Reshaping a small helical binder against a DUF4325 domain, one candidate at a time

The target is a DUF4325 domain-containing protein from Lachnospiraceae, and the binder is a 70-residue minibinder. Every structure and outcome below was computed, with binding judged from predicted complexes, and nothing was measured in a lab.

Target sequence: MVYIMVFNITGERAVLDSDGDIIFDKIVKAFEKNEDVTLDFKGVNTILSIFMNSAIGHLYSKYTSDYLSKHLIIKNMSKEDLLTLKRVNERAKQFYSQQSDMSEFLREDVFNEQKNN

Starting binder sequence: SEEEKEELLETLRRYERRYSRKLEALAEDGSASRAEYLMTFSILKDILAEAPAVEENGSVKSAFAFFFAQ

Predicted complex (target, then binder):
């Protein structure tokens, strides 16, 4: 288990895509080692969608929704921010799954059910 | 605080300009994928929604609740 205190990277305001990129890289490194990740937002008072896109939404370019739901845990994010994150993730999932489905459609998995929920 | 609100709005404006310019460049390039254009547009839409909420409420958190309270 890799435990990431987001505050240690962003301070009180998670508002920069560059900070999101740092967190994305840490998550990918942990997953490459077959470790689960917890992102802890304690002390982070402001979170913009641009940060969420780069840190978390971008993960859908490399991992399925099913994998992320099992191996990425979010703690201490407000209900309002979780709703924003849900929209960010649904958009990213739809976008990257569309690209993934096109690739699979052209090769062999035309009829595969995609877990995009 | 008003100073924190101003900093947040400045950050959102900088991202709005960056993504507006990127969107224009993608539209003119002709070789850019539709997927890249739509992703860039979707990011810009979120930025544009967050800025009015900060103007009215001083924070992004209350902006989401504001929109759904209507």
């Amino acid at each position: 288990m890799v435990y990431i205190m987001v505050f240690n990277i962003t301070g009180e305001r998670a508002v920069l895509d560059s900070d999101g990129d740092i967190i994305f890289d840490k998550i990918v490194k942990a997953f490459e080692k077959n470790e689960d990740v917890t992102l802890d937002f304690k002390g982070v008072n402001t979170i913009l969608s641009i940060f969420m896109n780069s840190a978390i939404g971008h993960l859908y370019s490399k991992y399925t929704s099913d994998y992320l739901s099992k191996h990425l845990i979010i703690k201490n994010m407000s209900k309002e921010d979780l709703l924003t994150l849900k929209r960010v993730n649904e958009r990213a999932k739809q976008f990257y799954s569309q690209q993934s489905d096109m690739s699979e459609f052209l090769r062999e998995d035309v009829f595969n059910e995609q877990k995009n929920n | 605080s008003e100073e924190e609100k101003e900093e947040l709005l400045e950050t959102l404006r900088r991202y709005e300009r960056r993504y507006s310019r990127k969107l224009e460049a993608l539209a003119e390039d002709g070789s850019a994928s539709r997927a890249e254009y739509l992703m860039t547009f979707s990011i810009l839409k979120d930025i544009l929604a967050e800025a009015p909420a900060v103007e009215e409420n001083g924070s992004v958190k209350s902006a989401f609740a504001f929109f759904f309270a209507q």

In the starting model, the binder laid two helices against the target. On helix 1, L8 and L12 packed on the target's loop residue L48, Y15 packed on L16, D17 and I50 and hydrogen-bonded to D17, and R18 formed a salt bridge with D17. On helix 2, A35 and M39 packed on the target's F95, S42 hydrogen-bonded to R91, D46 formed salt bridges with R87 and R91, and E50 hydrogen-bonded to S49. V60, in a later loop, also touched L48. Each candidate below changed the running best, which at the outset was this design.

The first candidate combined L to Y at position 12, in helix 1, with V to L at position 60, in the loop. Both old residues packed on the target's L48. This variant showed much poorer predicted binding, so the start stayed the running best. The model settled on no reliable arrangement, leaving no new contacts to read. Perhaps the bulkier tyrosine fitted poorly beside L48.

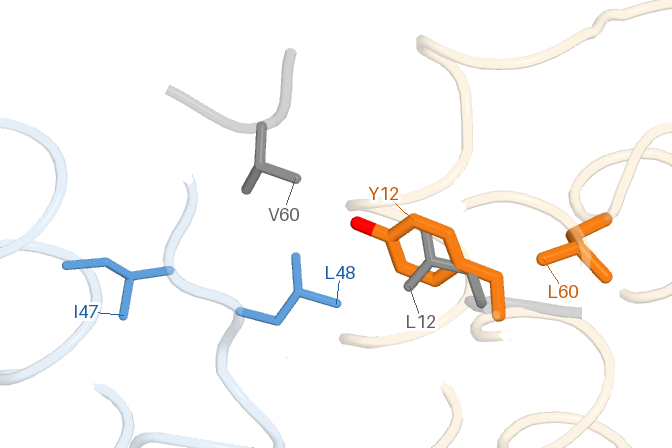
L to Y at position 12 and V to L at position 60, near target residues I47 and L48; old side chains are gray, new ones orange and target residues blue. These views use one predicted model apiece and draw its polar contacts as dashes; a bond that most other predictions lack is treated as absent in the text.

Next came L to F at position 12, Y to Q at position 19 and M to Y at position 39. The old residues packed on the target's L48, I50 and F95, respectively. The predicted effect on target engagement was a large reduction, and the start was kept. With no dependable pose, the three replacements cannot be separated; losing tyrosine's ring beside I50 may have contributed.

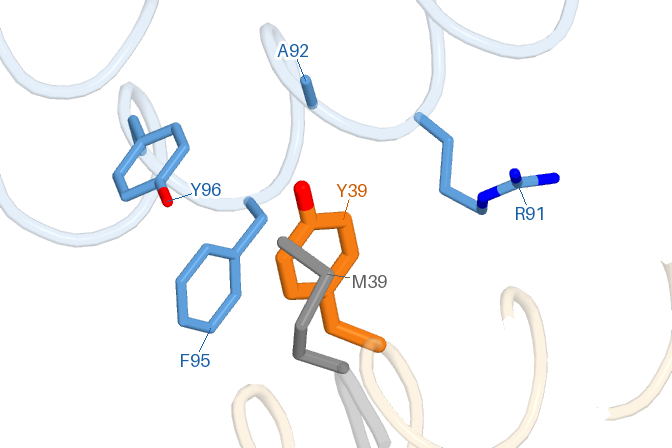
M to Y at position 39, with target residues R91, A92, F95 and Y96.

Another candidate paired R to Q at position 18 with D to Q at position 46. R18 had bridged the target's D17, and D46 had bridged R87 and R91. With both introduced, the binder became a much weaker one by prediction, and the start remained the running best. The predicted complex was not trustworthy enough to show new contacts, but glutamine has no charge with which to replace either salt bridge, a likely reason for the loss.

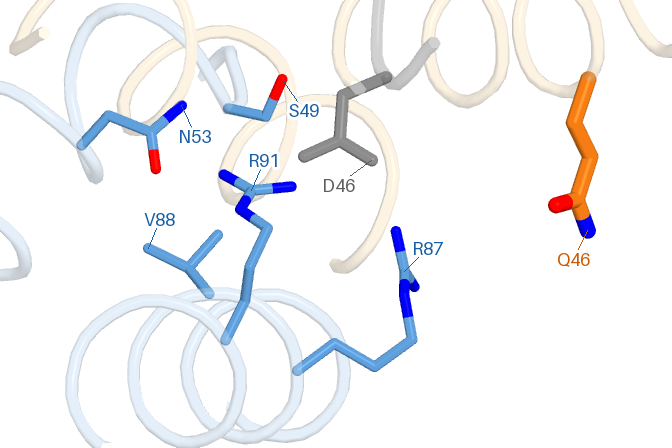
D to Q at position 46, laid onto the earlier design's pose, with target residues S49, N53, R87, V88 and R91.

Two helix 2 replacements followed: E to S at position 36, where the glutamate only grazed the target's F95, and M to R at position 39, where methionine packed on it. Relative to the running best, this candidate was predicted to bind much worse, and it was set aside. No convincing interface emerged. A charged arginine probably suits the greasy surface of F95 less well than methionine.

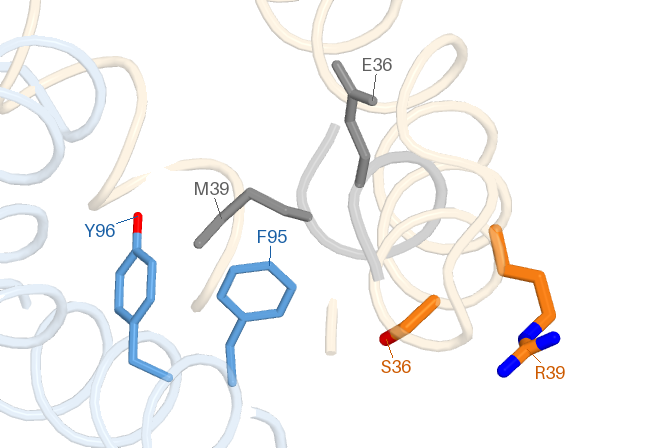
M to R at position 39 and E to S at position 36, laid onto the earlier design's pose, with target residues F95 and Y96.

The next candidate carried M to S at position 39, I to L at position 43 and F to I at position 64. M39 packed on the target's F95, I43 brushed I50 and N53, and F64, in helix 3, brushed E80, T84 and R87. Against the target, it was predicted to perform worse than the running best, which did not change. S39 still touched F95, L43 packed on I50 and N53, and I64 packed on E80. Serine's smaller side chain offers less greasy surface to F95, which may have outweighed those gains.

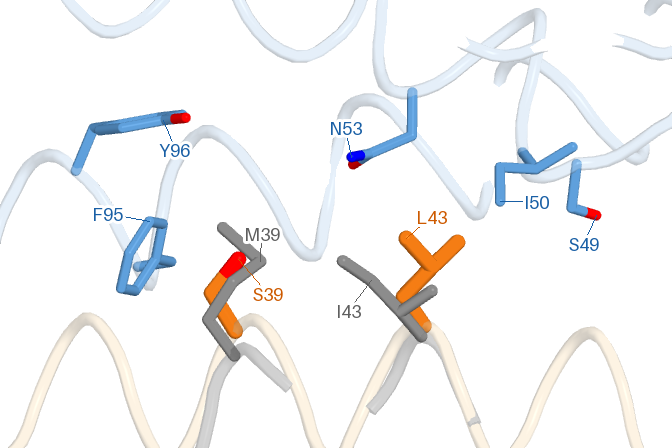
I to L at position 43 and M to S at position 39, with target residues S49, I50, N53, F95 and Y96.

Then helix 2 took A to V at position 35 and E to L at position 50. A35 packed on the target's F95 and Q99; E50 packed on S49 and hydrogen-bonded to its side chain and backbone. There was reason to expect much weaker binding from the prediction, so the start was retained. The model gave no firm placement. Leucine cannot make the side-chain hydrogen bonds that glutamate made, a plausible part of the loss.

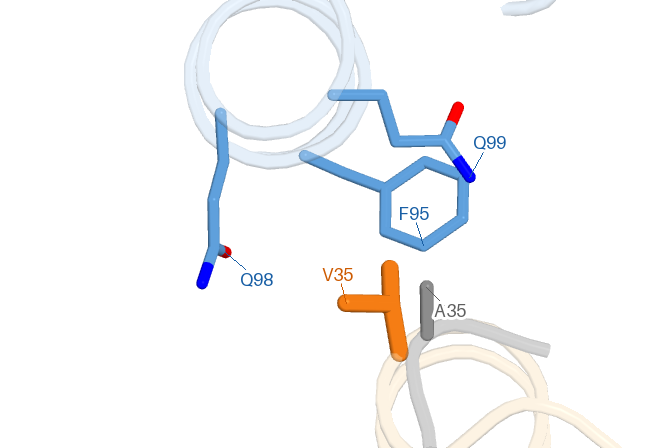
A to V at position 35, laid onto the earlier design's pose, with target residues F95, Q98 and Q99.

S to Y at position 42, in helix 2, came with K to P at position 61, in the loop. S42 hydrogen-bonded to the target's R91, while K61 lightly touched N45, S78, E80 and D81. The variant showed poorer predicted binding, and the start held. Y42 made only slight contact with R91, and P61 only slight contact with T84. The lost hydrogen bond at R91 probably mattered, though the uncharged proline may have contributed too.

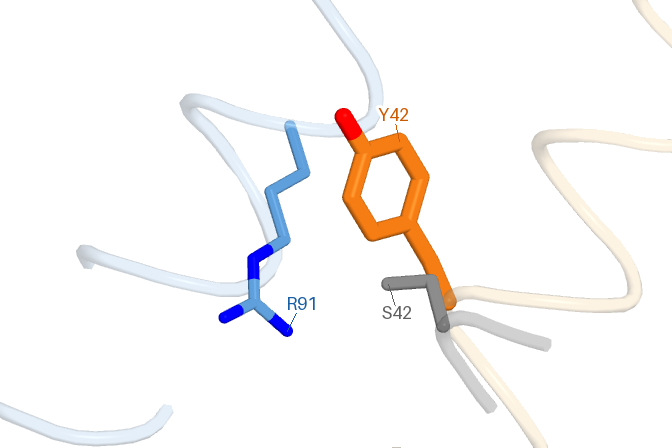
S to Y at position 42, with target residue R91.

The following candidate joined Y to Q at position 15, S to I at position 42 and I to M at position 47. Y15 packed on the target's L16, D17 and I50 and hydrogen-bonded to D17; S42 hydrogen-bonded to R91; I47 just reached I50. The predicted effect on target engagement was a reduction, leaving the start in place. The binder shifted on the target. Q15 hydrogen-bonded to the backbone of target V15 and D17, I42 packed on F95, and M47 packed on I50. Y19 gained contact with D17 and I43 with I50. Isoleucine could not keep the side-chain hydrogen bond to R91, which may help explain the result.

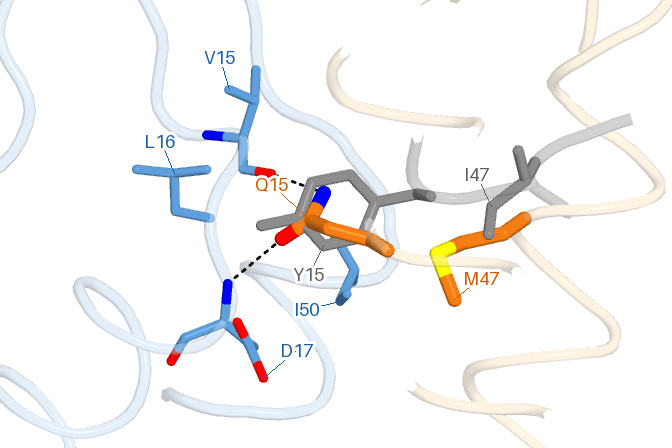
Y to Q at position 15 and I to M at position 47, with target residues V15, L16, D17 and I50.

T to K at position 11, L to P at position 12 and D to S at position 46 were then combined. T11 skimmed the target's V15 and L16, L12 packed on L48, and D46 bridged R87 and R91. Once they were introduced, the binder became much weaker by prediction, and the start stayed. No stable docking was found. Proline tends to disrupt helices, a likely problem within helix 1, although the lost charge at position 46 is also a candidate cause.

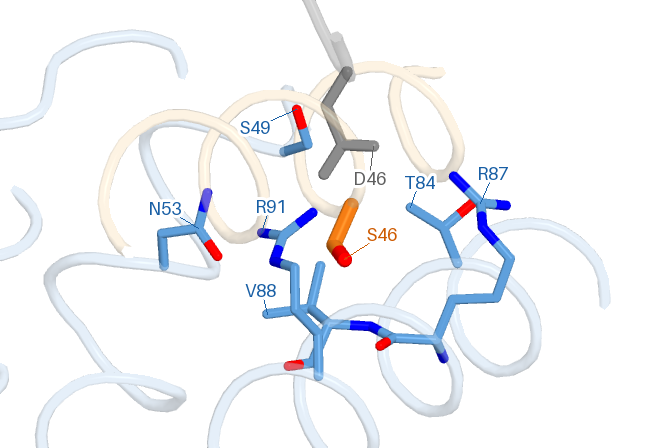
D to S at position 46, laid onto the earlier design's pose, with target residues S49, N53, T84, R87, V88 and R91.

Another pair was T to V at position 11, where threonine skimmed the target's V15 and L16, and M to F at position 39, where methionine packed on F95. Relative to the running best, this candidate was predicted to bind better, and it became the new running best. V11 packed on target V15, and F39 packed on both R91 and F95. Phenylalanine's broad aromatic face may suit that patch, but the pair was not separated.

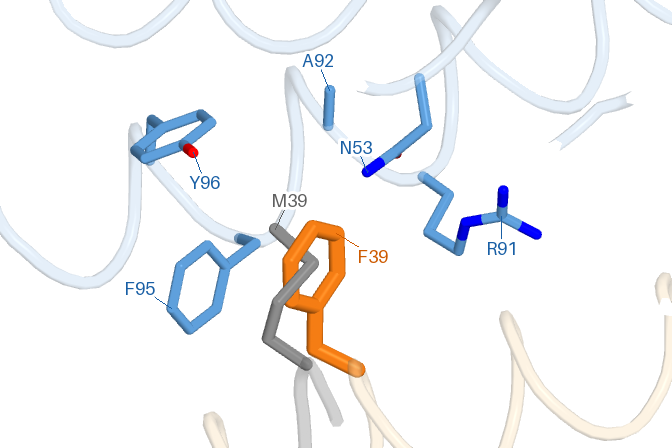
M to F at position 39, with target residues N53, R91, A92, F95 and Y96.

On that design, Y to K at position 15, A to Y at position 35 and D to Q at position 46 were introduced. Y15 packed on the target's L16, D17 and I50 and hydrogen-bonded to D17; A35 packed on F95; D46 bridged R87 and R91. The candidate was predicted to perform far worse than the running best, which was kept. With the interface unresolved, blame cannot be assigned, though glutamine again lacks the charge for those arginines.

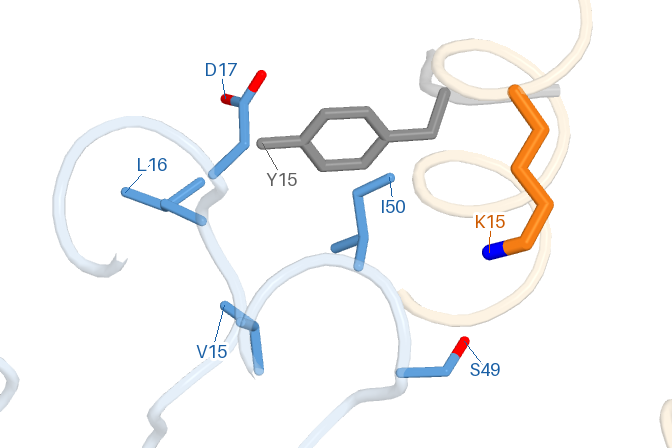
Y to K at position 15, laid onto the earlier design's pose, with target residues V15, L16, D17, S49 and I50.

V to M at position 11 and Y to F at position 15 came next, both in helix 1. V11 packed on target V15, and Y15 combined packing on L16, D17 and I50 with hydrogen bonds to D17. The prediction gave reason to expect much weaker binding, so the running best stood. M11 still packed on V15, and F15 on L16 and I50, but the hydrogen bonds to D17 vanished, as did the salt bridge from binder E4 to target R13. Phenylalanine's lack of a hydroxyl likely hurt.

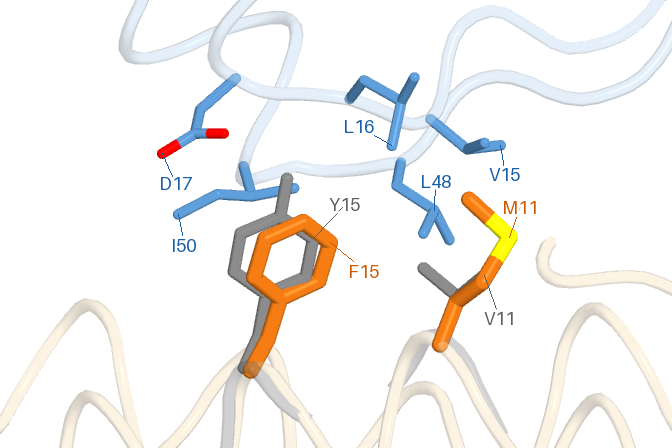
Y to F at position 15 and V to M at position 11, with target residues V15, L16, D17, L48 and I50.

Y to F at position 15 returned with F to M at position 39 and Q to R at position 70. Y15 made the same contacts as before, F39 packed on the target's R91 and F95, and Q70, in the tail, had no steady contact. This variant showed much poorer predicted binding and was not carried forward. The model was unsure where the binder sat. Losing the tyrosine hydroxyl is again a reasonable suspect, but not an isolated one.

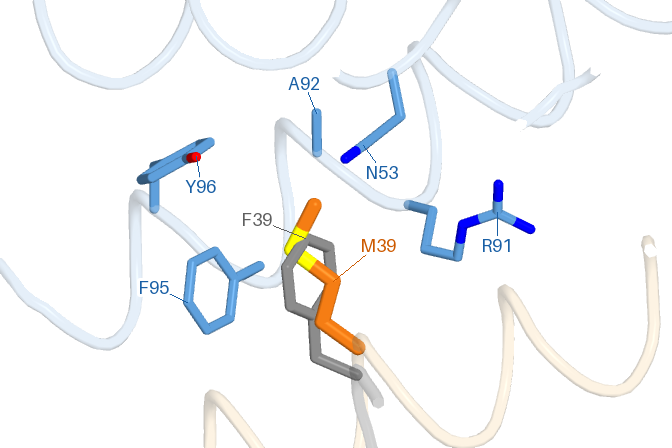
F to M at position 39, with target residues N53, R91, A92, F95 and Y96.

The next set was Y to H at position 15, V to P at position 60 and F to Y at position 64. Y15 packed on the target's L16, D17 and I50 and hydrogen-bonded to D17; V60 and F64 had no steady contact in the running best. The predicted effect on target engagement was an improvement, and this became the new running best. H15 packed on I50 and hydrogen-bonded to the backbone of target V15, P60 packed on T46 and L48, and Y64 packed on R87. The added contacts in the loop and helix 3 may have offset what Y15 gave up.

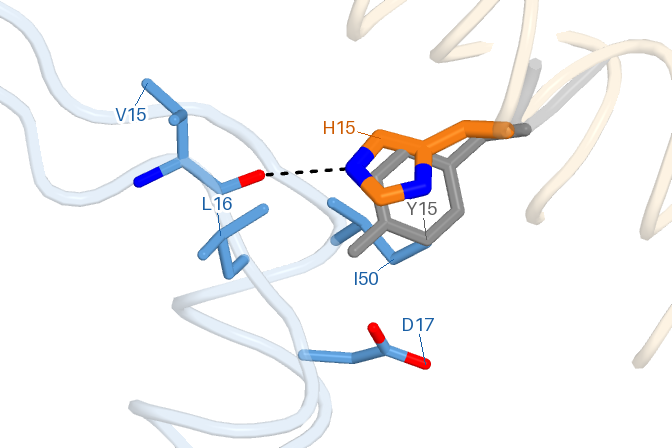
Y to H at position 15, with target residues V15, L16, D17 and I50.

D to W at position 46, S to K at position 62 and Y to D at position 64 followed. D46 bridged the target's R87 and R91, S62 barely met E80, and Y64 packed on R87. With these changes the binder became much weaker by prediction, so the running best was unchanged. No credible complex formed. Tryptophan is bulky and uncharged, so it probably could not stand in for D46 beside two arginines.

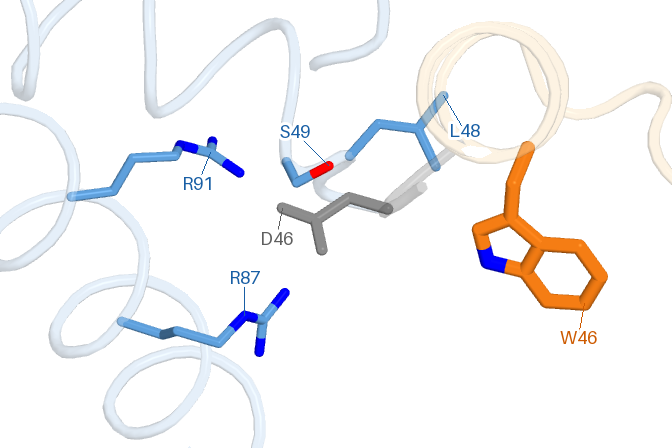
D to W at position 46, laid onto the earlier design's pose, with target residues L48, S49, R87 and R91.

Another candidate had R to H at position 18, F to L at position 39 and E to A at position 50. R18 bridged the target's D17, F39 packed on R91 and F95, and E50 packed on L48 and S49 and hydrogen-bonded to S49. It was predicted to bind much worse than the running best and was dropped. H18 scarcely met D17, L39 packed on F95 and Y96, and A50 had no steady contact. D46 lost its bridge to R87 but gained a hydrogen bond to S49; Y19 gained one to D17, and I47 packed on I50. The weakened polar and charged contacts probably outweighed these gains.

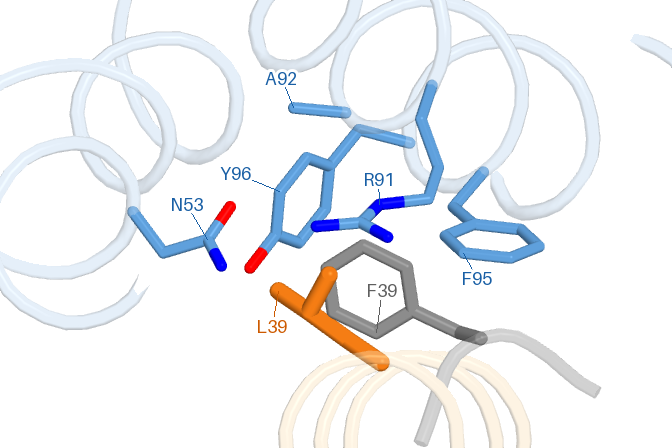
F to L at position 39, with target residues N53, R91, A92, F95 and Y96.

H to V at position 15 was paired with E to V at position 36. H15 packed on the target's I50 and hydrogen-bonded to the backbone of target V15, while E36 packed on F95. Against the target, the variant was predicted to perform far worse than the running best, which stayed. No pose could be relied on. Valine's side chain cannot hydrogen-bond, a likely handicap at position 15.

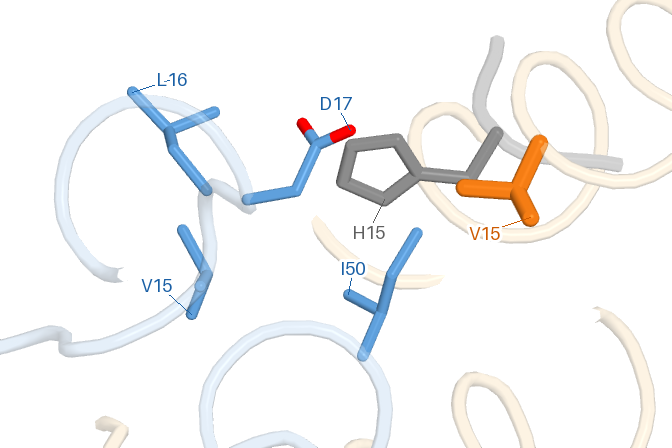
H to V at position 15, laid onto the earlier design's pose, with target residues V15, L16, D17 and I50.

P to L at position 52, near the end of helix 2, came with S to N at position 62, in the loop. P52 had no steady target contact, and S62 barely met the target's E80. The prediction gave reason to expect stronger binding, and this became the new running best. N62 packed on E80, while L52 still touched nothing steadily. L8 lost its packing on target V15, and D46 its packing on S49. Asparagine's longer side chain may explain the firmer contact with E80; the contacts do not reveal what L52 contributed.

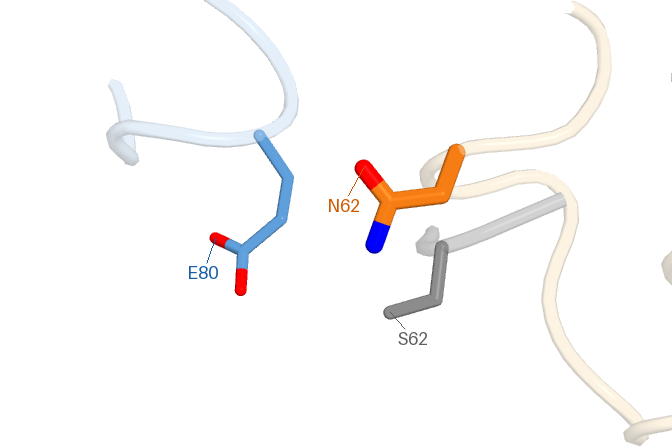
S to N at position 62, with target residue E80.

Finally, V to T at position 11 was joined by S to T at position 59. V11 packed on target V15, and S59, in the loop, had no steady contact. This variant showed essentially unchanged predicted binding, and the running best was retained. T11 also packed on V15, and T59 remained without steady contact. Valine and threonine are similar in size, which may be why the swap mattered little.

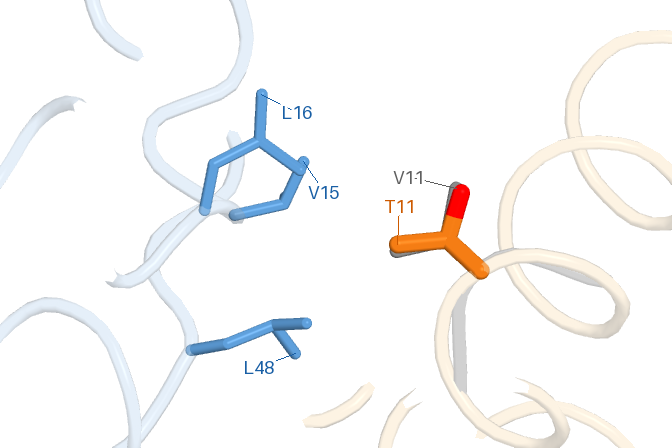
V to T at position 11, with target residues V15, L16 and L48.

The overall best was therefore the design carrying P to L at position 52 and S to N at position 62 on top of the earlier gains. It was predicted to be far better than the start.

Final binder sequence: SEEEKEELLEVLRRHERRYSRKLEALAEDGSASRAEYLFTFSILKDILAEALAVEENGSPKNAYAFFFAQ

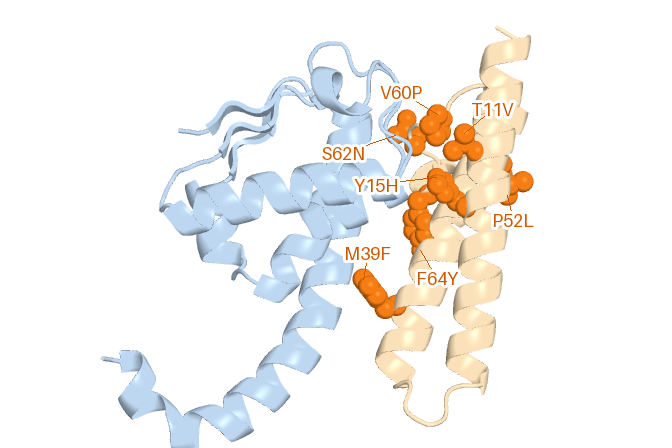
The whole final complex, with the target pale blue, the binder pale orange, and side chains that differ from the start shown as orange spheres.

What does this target want from a binder? The predictions favor charge matched to charge: an acid at position 46 facing target R87 and R91, and arginine at position 18 facing D17. Every replacement tried at either position accompanied a large predicted loss, though never alone. Glutamate at position 50, hydrogen-bonded to S49, and serine at position 42, hydrogen-bonded to R91, also look worth keeping.

The greasy contacts seem to need particular shapes. Leucine at position 12 suits L48 in these models, and phenylalanine at position 39 suits F95 and R91; serine, arginine, tyrosine, leucine and a return to methionine at position 39 all appeared in losing candidates. Small alanine at position 35 fits beside F95, while valine and tyrosine there came with losses. Position 15 favors a ring that can also hydrogen-bond: tyrosine served the early designs and histidine the final one, whereas phenylalanine, valine, lysine and glutamine fared poorly in company. Position 11 tolerates valine or threonine.

At the edge, proline at position 60, asparagine at position 62 and tyrosine at position 64 are favored as parts of winning combinations, not as proven individual gains. The main things to avoid are removing charge opposite D17, R87 or R91, placing proline within helix 1, and trading hydrogen-bonding side chains for purely greasy ones at positions 15, 42 and 50.